Designing a minibinder against a DUF35 domain-containing protein

Our target is a DUF35 domain-containing protein from a Deltaproteobacteria bacterium, or possibly one domain of it: MTGDRPEGDEPPAPEPVADRYYRGVISRVYYGSDSGTLRSEATGREYRFKFPFVEIVGPIPRVDGLREGMAVGFDLGWTSKGIRVTLIRVYD

We start from this helical minibinder of 86 residues: SEEEEKQAAETLDMAMEMGMEGHAARFIESGLPFLADERMFRMKARVYRRAMKKHPAFRRILRRVLSKHAPSNPNVRRLKRLLFGQ

Here is the predicted structure of the unmutated complex.
Amino acid sequence: MTGDRPEGDEPPAPEPVADRYYRGVISRVYYGSDSGTLRSEATGREYRFKFPFVEIVGPIPRVDGLREGMAVGFDLGWTSKGIRVTLIRVYD
Amino acid sequence: SEEEEKQAAETLDMAMEMGMEGHAARFIESGLPFLADERMFRMKARVYRRAMKKHPAFRRILRRVLSKHAPSNPNVRRLKRLLFGQ
Repeated sequence: MTGDRPEGDEPPAPEPVADRYYRGVISRVYYGSDSGTLRSEATGREYRFKFPFVEIVGPIPRVDGLREGMAVGFDLGWTSKGIRVTLIRVYD
Repeated sequence: SEEEEKQAAETLDMAMEMGMEGHAARFIESGLPFLADERMFRMKARVYRRAMKKHPAFRRILRRVLSKHAPSNPNVRRLKRLLFGQ
């Protein structure tokens, strides 16, 4: 891995470089439909997600690995249904 | 809708304020398929113009994304022309 990133010599960053996601908490999980919601810690807004339109990154990359109250990282995007969660990062 | 436009503006503000340029770029890219719809085109143009005024660094990110996709997408070319001149 050669690391083609232009930011190689930046000032010391705090630990959360790998956590450059928005921070949220899973608020509901609907296991039967592989969907749910999460709430942004920064804004308090609630966002919807649905597999397979959301990508889940983590030890169990499926909705059935999510739990209400779980702290996650997330990303947002435009979809045909509006702005939705497009990525959920589950931390170890 | 007005709520979607507000959410988009807030999303870009959050990305820029947190220094999350890659996420801002991905958000722009997620919207490109919808530029053929005139209502969505106009909404995105408003959101992006406002973000450029509020966050100087956003202009460079937006130009880069639009320039990357403009060769293959005439709606992206039109948006780039609208926002960056000519």

The site is a stretch of the target's strands and neighbouring loops. At one end, target Trp78 is surrounded by side chains from three binder helices, among them Phe27, which also lies against the target's Leu76, Gly77 and Ile83. At the other, binder methionines gather around target Tyr22. The target's Arg45 and Asp75 form salt bridges with the binder's Glu10 and Arg26, respectively.

All structures and binding changes here are a computer's predictions, not observations. Each variant carries substitutions in the binder and is compared with the template, our best design so far.

We begin with glutamate 4 to glutamine and lysine 44 to aspartate: predicted binding holds. Gln4 rests against target Trp78 as the glutamate does, while Asp44 gives up the lysine's contact with that ring. Neither original side chain seems essential, and we keep the starting template.

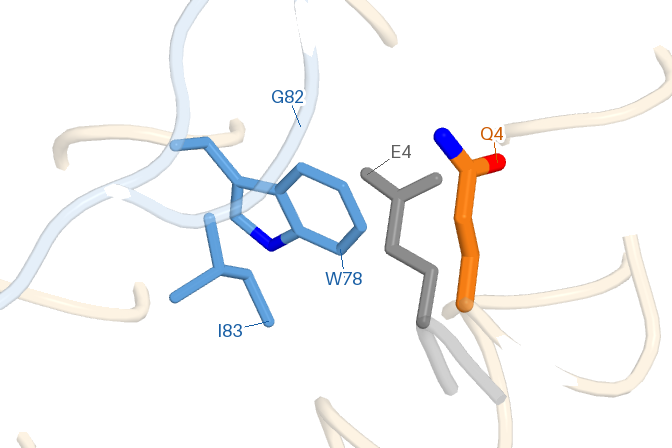
Glutamate 4 to glutamine is shown with the old side chain gray, the new one orange, and target Trp78, Gly82 and Ile83 blue. These views use one predicted model apiece and draw its polar contacts as dashes; the text follows the consensus of the predictions, so the two can differ.

For the variant with lysine 6 to glutamate and glycine 31 to methionine, modelled binding deteriorates. In the template, Lys6 has no steady target partner and Gly31 just grazes target Trp78. The variant cannot be placed reliably on the target, so crowding by the methionine is only a possibility. We keep neither substitution.

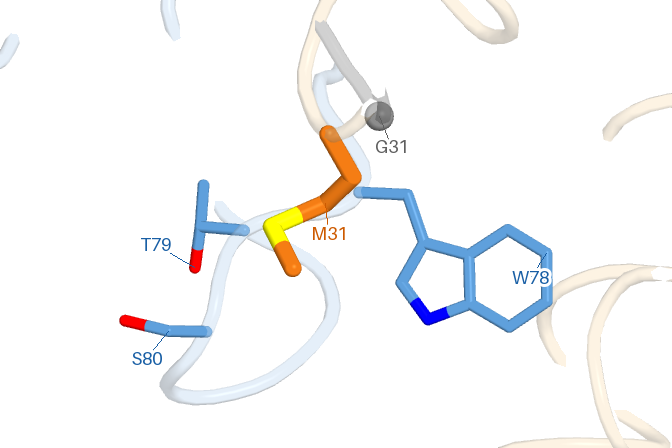
Glycine 31 to methionine is shown beside target Trp78, Thr79 and Ser80.

Next come glutamate 10 to asparagine and phenylalanine 27 to tyrosine; predicted binding is greatly diminished. No dependable complex emerges. Asparagine lacks the charge that pairs with target Arg45, and tyrosine brings a hydroxyl to the largely nonpolar patch around target Leu76 and Ile83. Either could be responsible, and the template stands.

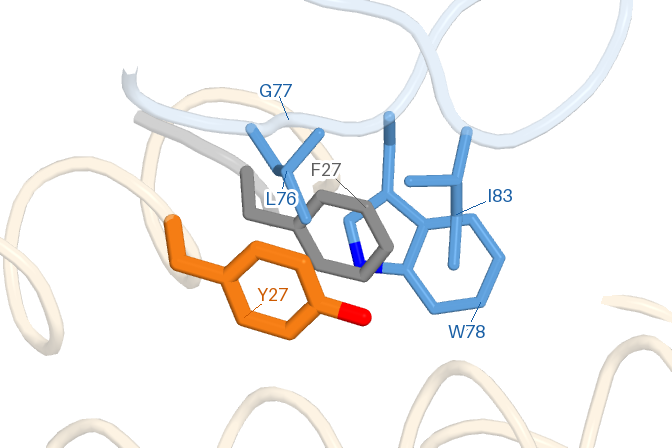
Phenylalanine 27 to tyrosine appears among target Leu76, Gly77, Trp78 and Ile83.

The variant pairing phenylalanine 27 to tyrosine with serine 30 to leucine, modelled with the target, is seemingly a much weaker binder. Its placement is again uncertain. The template's small Ser30 fits against target Gly77 and hydrogen-bonds to the backbone of Trp78, a bond that a leucine side chain cannot make. Tyr27 is now common to two discarded variants, though never tested alone.

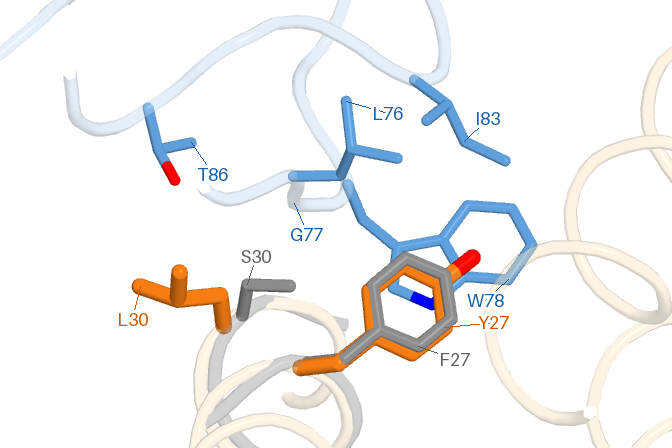
Phenylalanine 27 to tyrosine and serine 30 to leucine are overlaid on the template's pose, near target Leu76, Gly77, Trp78 and Ile83.

With glutamate 4 to phenylalanine and glutamine 7 to lysine, the binder is expected to bind less tightly. Phe4 reaches beyond target Trp78 to Gly82 and Ile83, and binder His23 and Tyr48 gain hydrogen bonds to target Asp75 and Trp78. Those gains do not explain the decline. Lys7 loses the glutamine's faint contact with target Arg45, perhaps through charge repulsion. We leave this pair behind.

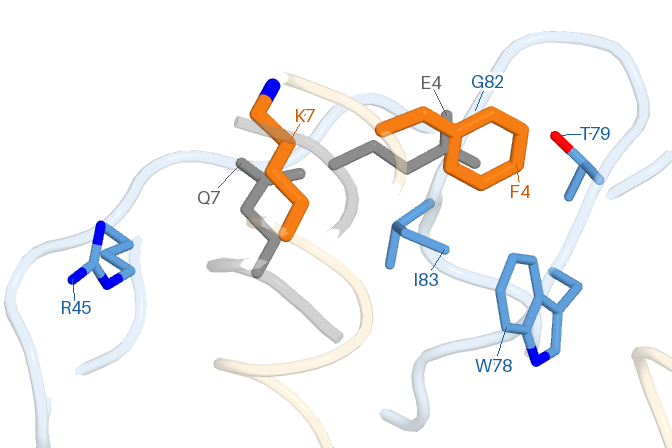
Glutamate 4 to phenylalanine and glutamine 7 to lysine are drawn with target Arg45, Trp78, Gly82 and Ile83.

What glycine 31 to arginine does to predicted binding is reduce it sharply. This time the substitution stands alone. There is no trustworthy bound structure, but the glycine's closeness to target Trp78 suggests too little room for a long side chain, which would fit the methionine result too. Gly31 stays.

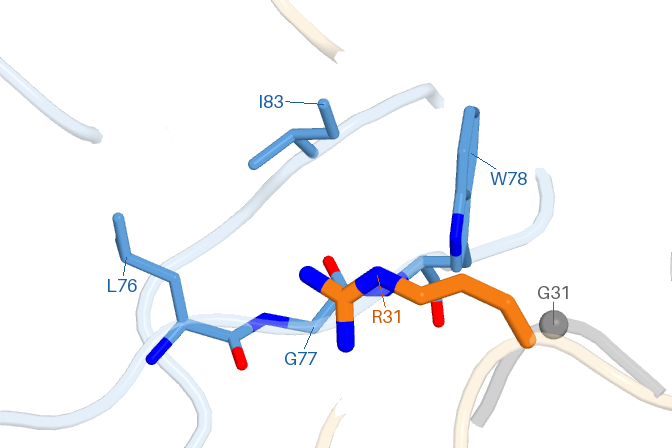
Glycine 31 to arginine is superimposed on the template's pose, beside target Leu76, Gly77, Trp78 and Ile83.

Now consider glutamate 4 to aspartate with lysine 44 to phenylalanine: computed binding improves. Both positions touch target Trp78 before and after. A phenyl ring plausibly makes a better neighbour for the indole than a flexible, charged lysine, although the shorter acid may contribute as well. This variant becomes the template.

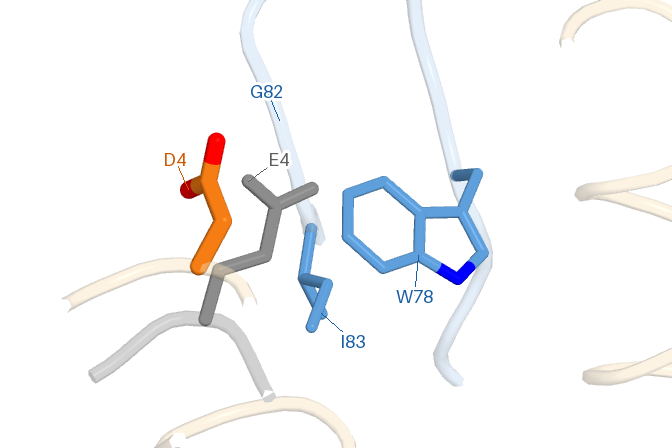
Glutamate 4 to aspartate is shown near target Trp78, Gly82 and Ile83.

For the alanine 15 to phenylalanine variant, binding is predicted to deteriorate. The alanine only brushes target Tyr22, whereas the ring lies against both Tyr22 and Leu76. Around it, however, binder Met18 loses target Tyr22, Met20 loses target Arg20, and His23 trades its hydrogen bond to the Arg20 backbone for one to target Asp75. The added bulk seems to displace useful neighbours, and we retain alanine.

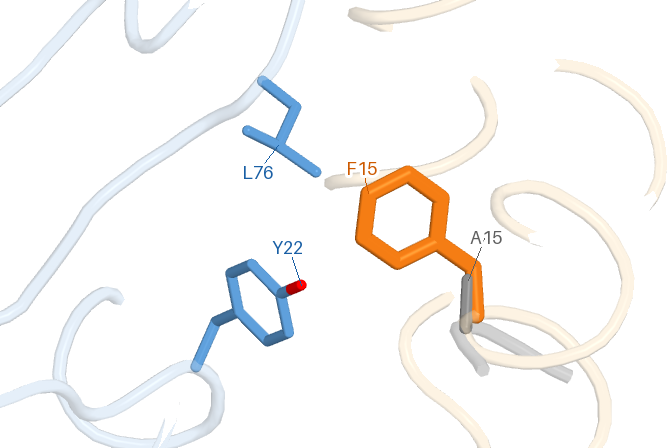
Alanine 15 to phenylalanine appears with target Tyr22 and Leu76.

We turn to histidine 23 to arginine; modelled binding is enhanced. Arginine keeps the hydrogen bond to the backbone of target Arg20, adds one to the backbone of Ala18, and lies along Tyr21 and Tyr22. It also takes over the salt bridge to target Asp75 from binder Arg26. Its length and positive charge probably let it serve the loop and the acid at once. We carry Arg23 forward.

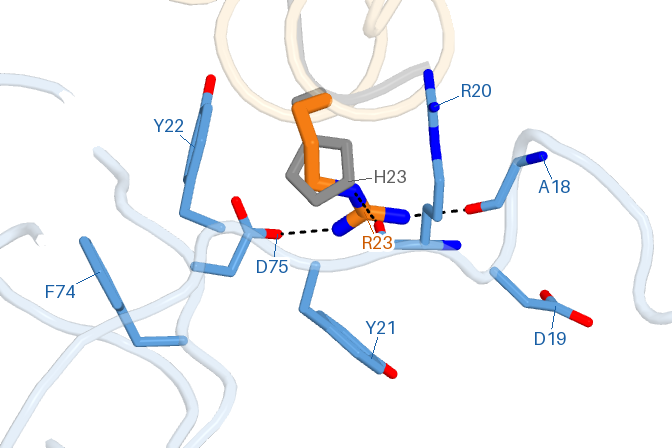
Histidine 23 to arginine is drawn among target Ala18, Arg20, Tyr21, Tyr22 and Asp75.

The variant with arginine 26 to methionine and glycine 31 to asparagine looks, in the model, like a far weaker binder. In the template, these positions only skim target Asp75 and Trp78, respectively, and the variant has no reliable placement. We cannot separate the two substitutions, but the result agrees with the earlier replacements of Gly31. Both are dropped.

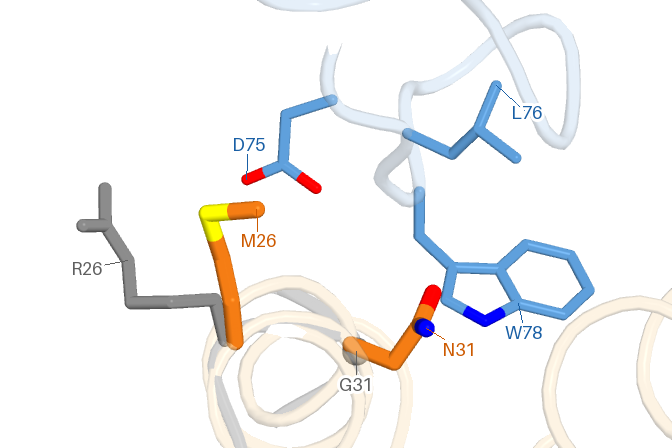
Arginine 26 to methionine and glycine 31 to asparagine are laid over the template's pose, with target Asp75, Leu76 and Trp78.

With glutamine 7 to methionine and threonine 11 to valine, the binder is expected to bind more tightly. Position 7 keeps target Ile83 and exchanges Arg45 for Tyr47. Position 11 goes from glancing contacts to resting against target Tyr47 and Leu76. Nonpolar side chains probably suit this hydrophobic strand surface better than an amide and a hydroxyl. The credit belongs to the pair, and both enter the template.

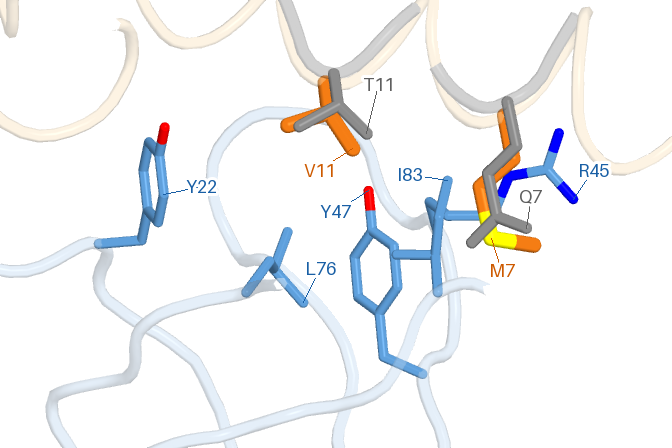
Glutamine 7 to methionine and threonine 11 to valine are shown with target Tyr22, Arg45, Tyr47, Leu76 and Ile83.

The effect of alanine 8 to asparagine with arginine 23 to leucine is to reduce predicted binding. Position 8 still touches target Trp78. Leu23 stays against the target's Tyr21 and Tyr22 but cannot make arginine's hydrogen bonds or salt bridge. Binder Arg26 recovers target Asp75, while Met20 slips off target Arg20 and Tyr21. The lost polar contacts are a likely cause, though Asn8 may share the blame. The template stays.

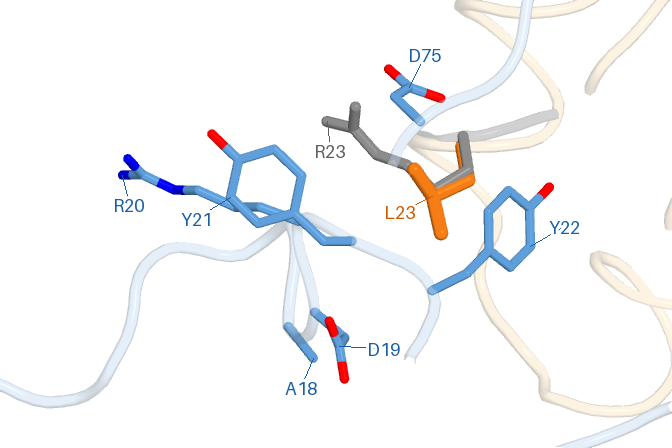
Arginine 23 to leucine appears beside target Ala18, Arg20, Tyr21, Tyr22 and Asp75.

Here we take alanine 8 to valine and phenylalanine 27 to leucine: computed binding worsens greatly. Val8 adds target Ile83 to its contact with Trp78, but Leu27 loses both of those residues and keeps only Gly77. The phenyl ring appears to fill a space that leucine cannot, although valine could also be crowding the site. We adopt neither.

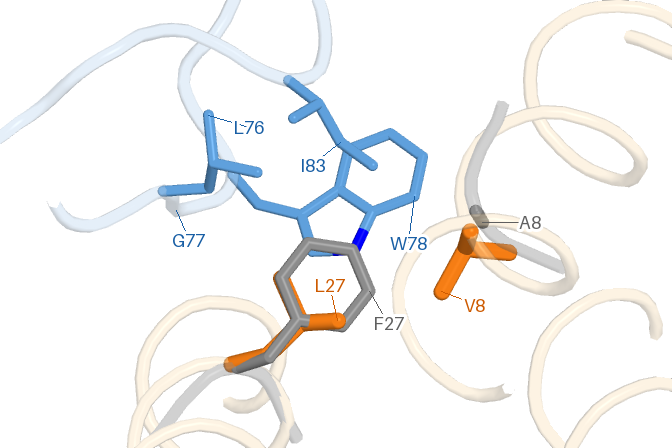
Alanine 8 to valine and phenylalanine 27 to leucine are drawn with target Leu76, Gly77, Trp78 and Ile83.

For the glutamate 10 to glutamine variant, predicted binding persists about unchanged. The salt bridge to target Arg45 gives way to a hydrogen bond and close contact with the same residue, so a neutral polar partner seems sufficient. The template keeps Glu10.

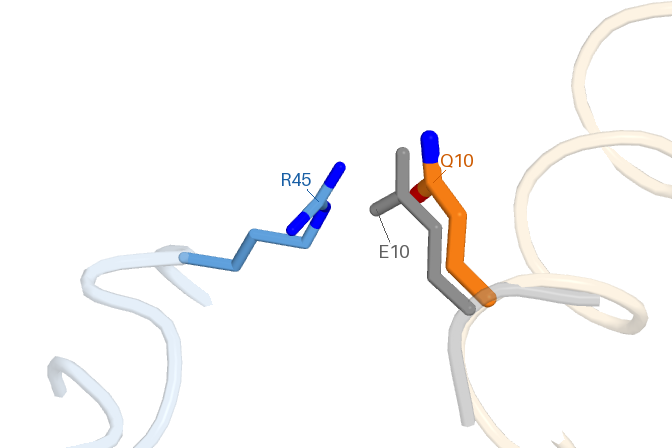
Glutamate 10 to glutamine is shown next to target Arg45.

Now alanine 15 to valine; modelled binding is diminished. Both side chains sit against target Tyr22, but with valine, binder Met18 loses target Ala42. As with phenylalanine, extra bulk seems to disturb a neighbour, and branched valine is also less suited to a helix. Alanine remains.

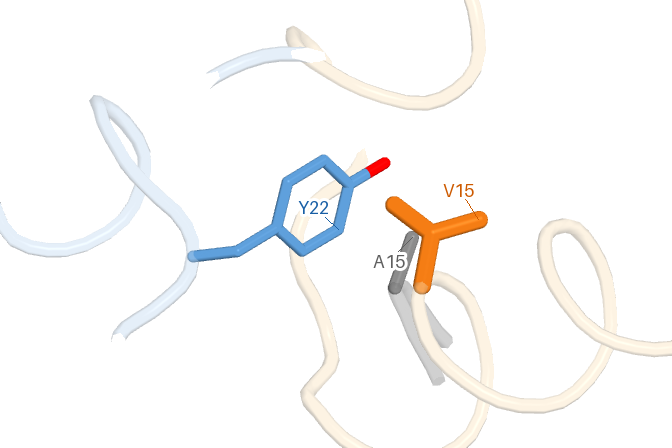
Alanine 15 to valine appears beside target Tyr22.

The variant with aspartate 4 to serine and phenylalanine 44 to leucine, modelled in the complex, seems little different as a binder. Both positions stay in contact with target Trp78. This suggests that position 4 needs no charge, and that position 44 can be hydrophobic without being aromatic. The template is unchanged.

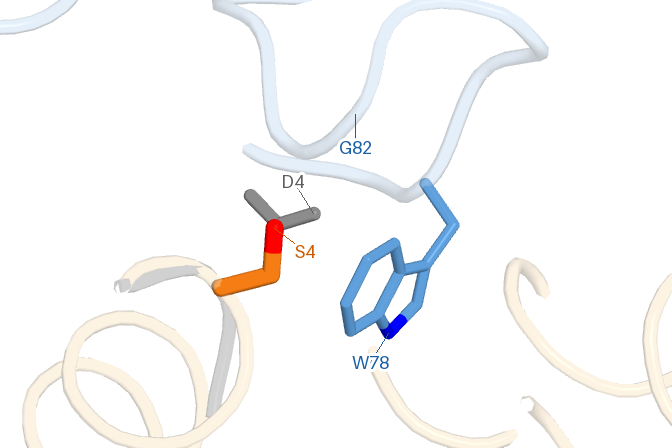
Aspartate 4 to serine is drawn with target Trp78 and Gly82.

Our best design therefore carries Asp4, Met7, Val11, Arg23 and Phe44. It is predicted to bind far better than the starting design, with a confidently modelled interface. Here is its sequence: SEEDEKMAAEVLDMAMEMGMEGRAARFIESGLPFLADERMFRMFARVYRRAMKKHPAFRRILRRVLSKHAPSNPNVRRLKRLLFGQ

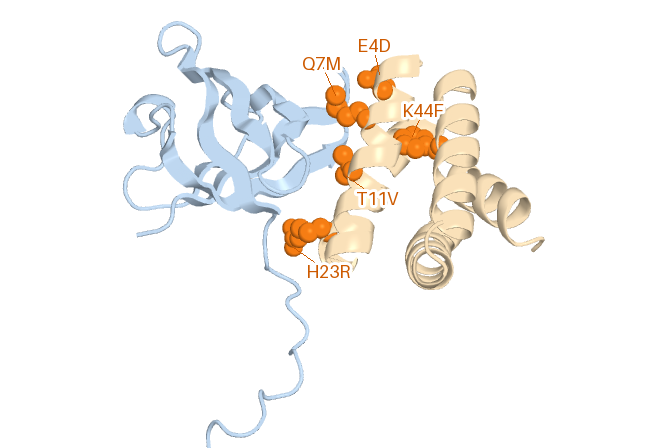
The whole final complex shows the target in pale blue and the binder in pale orange, with side chains that differ from the start as orange spheres.

So what does this target want? The predictions favor a largely hydrophobic enclosure for its Trp78, built from binder Ala8, Phe27, Phe34, Met40, Met43 and a nonpolar residue at 44, with Ser30 hydrogen-bonding to the target backbone. They favor nonpolar side chains at binder positions 7 and 11, over the target's Tyr47, Leu76 and Ile83. Around target Tyr22, they favor keeping the binder's methionines in place and putting arginine at 23, where it reaches both the target's loop backbone and Asp75. Binder position 10 accepts glutamate or glutamine opposite target Arg45, and position 4 accepts several polar residues.

The predictions argue against enlarging binder Gly31 or Ala15. They also discourage replacing Phe27 with tyrosine or leucine, although that evidence comes only from paired substitutions. A bigger side chain that touches more of the target can still lower predicted binding, so we should always ask what its neighbours lose.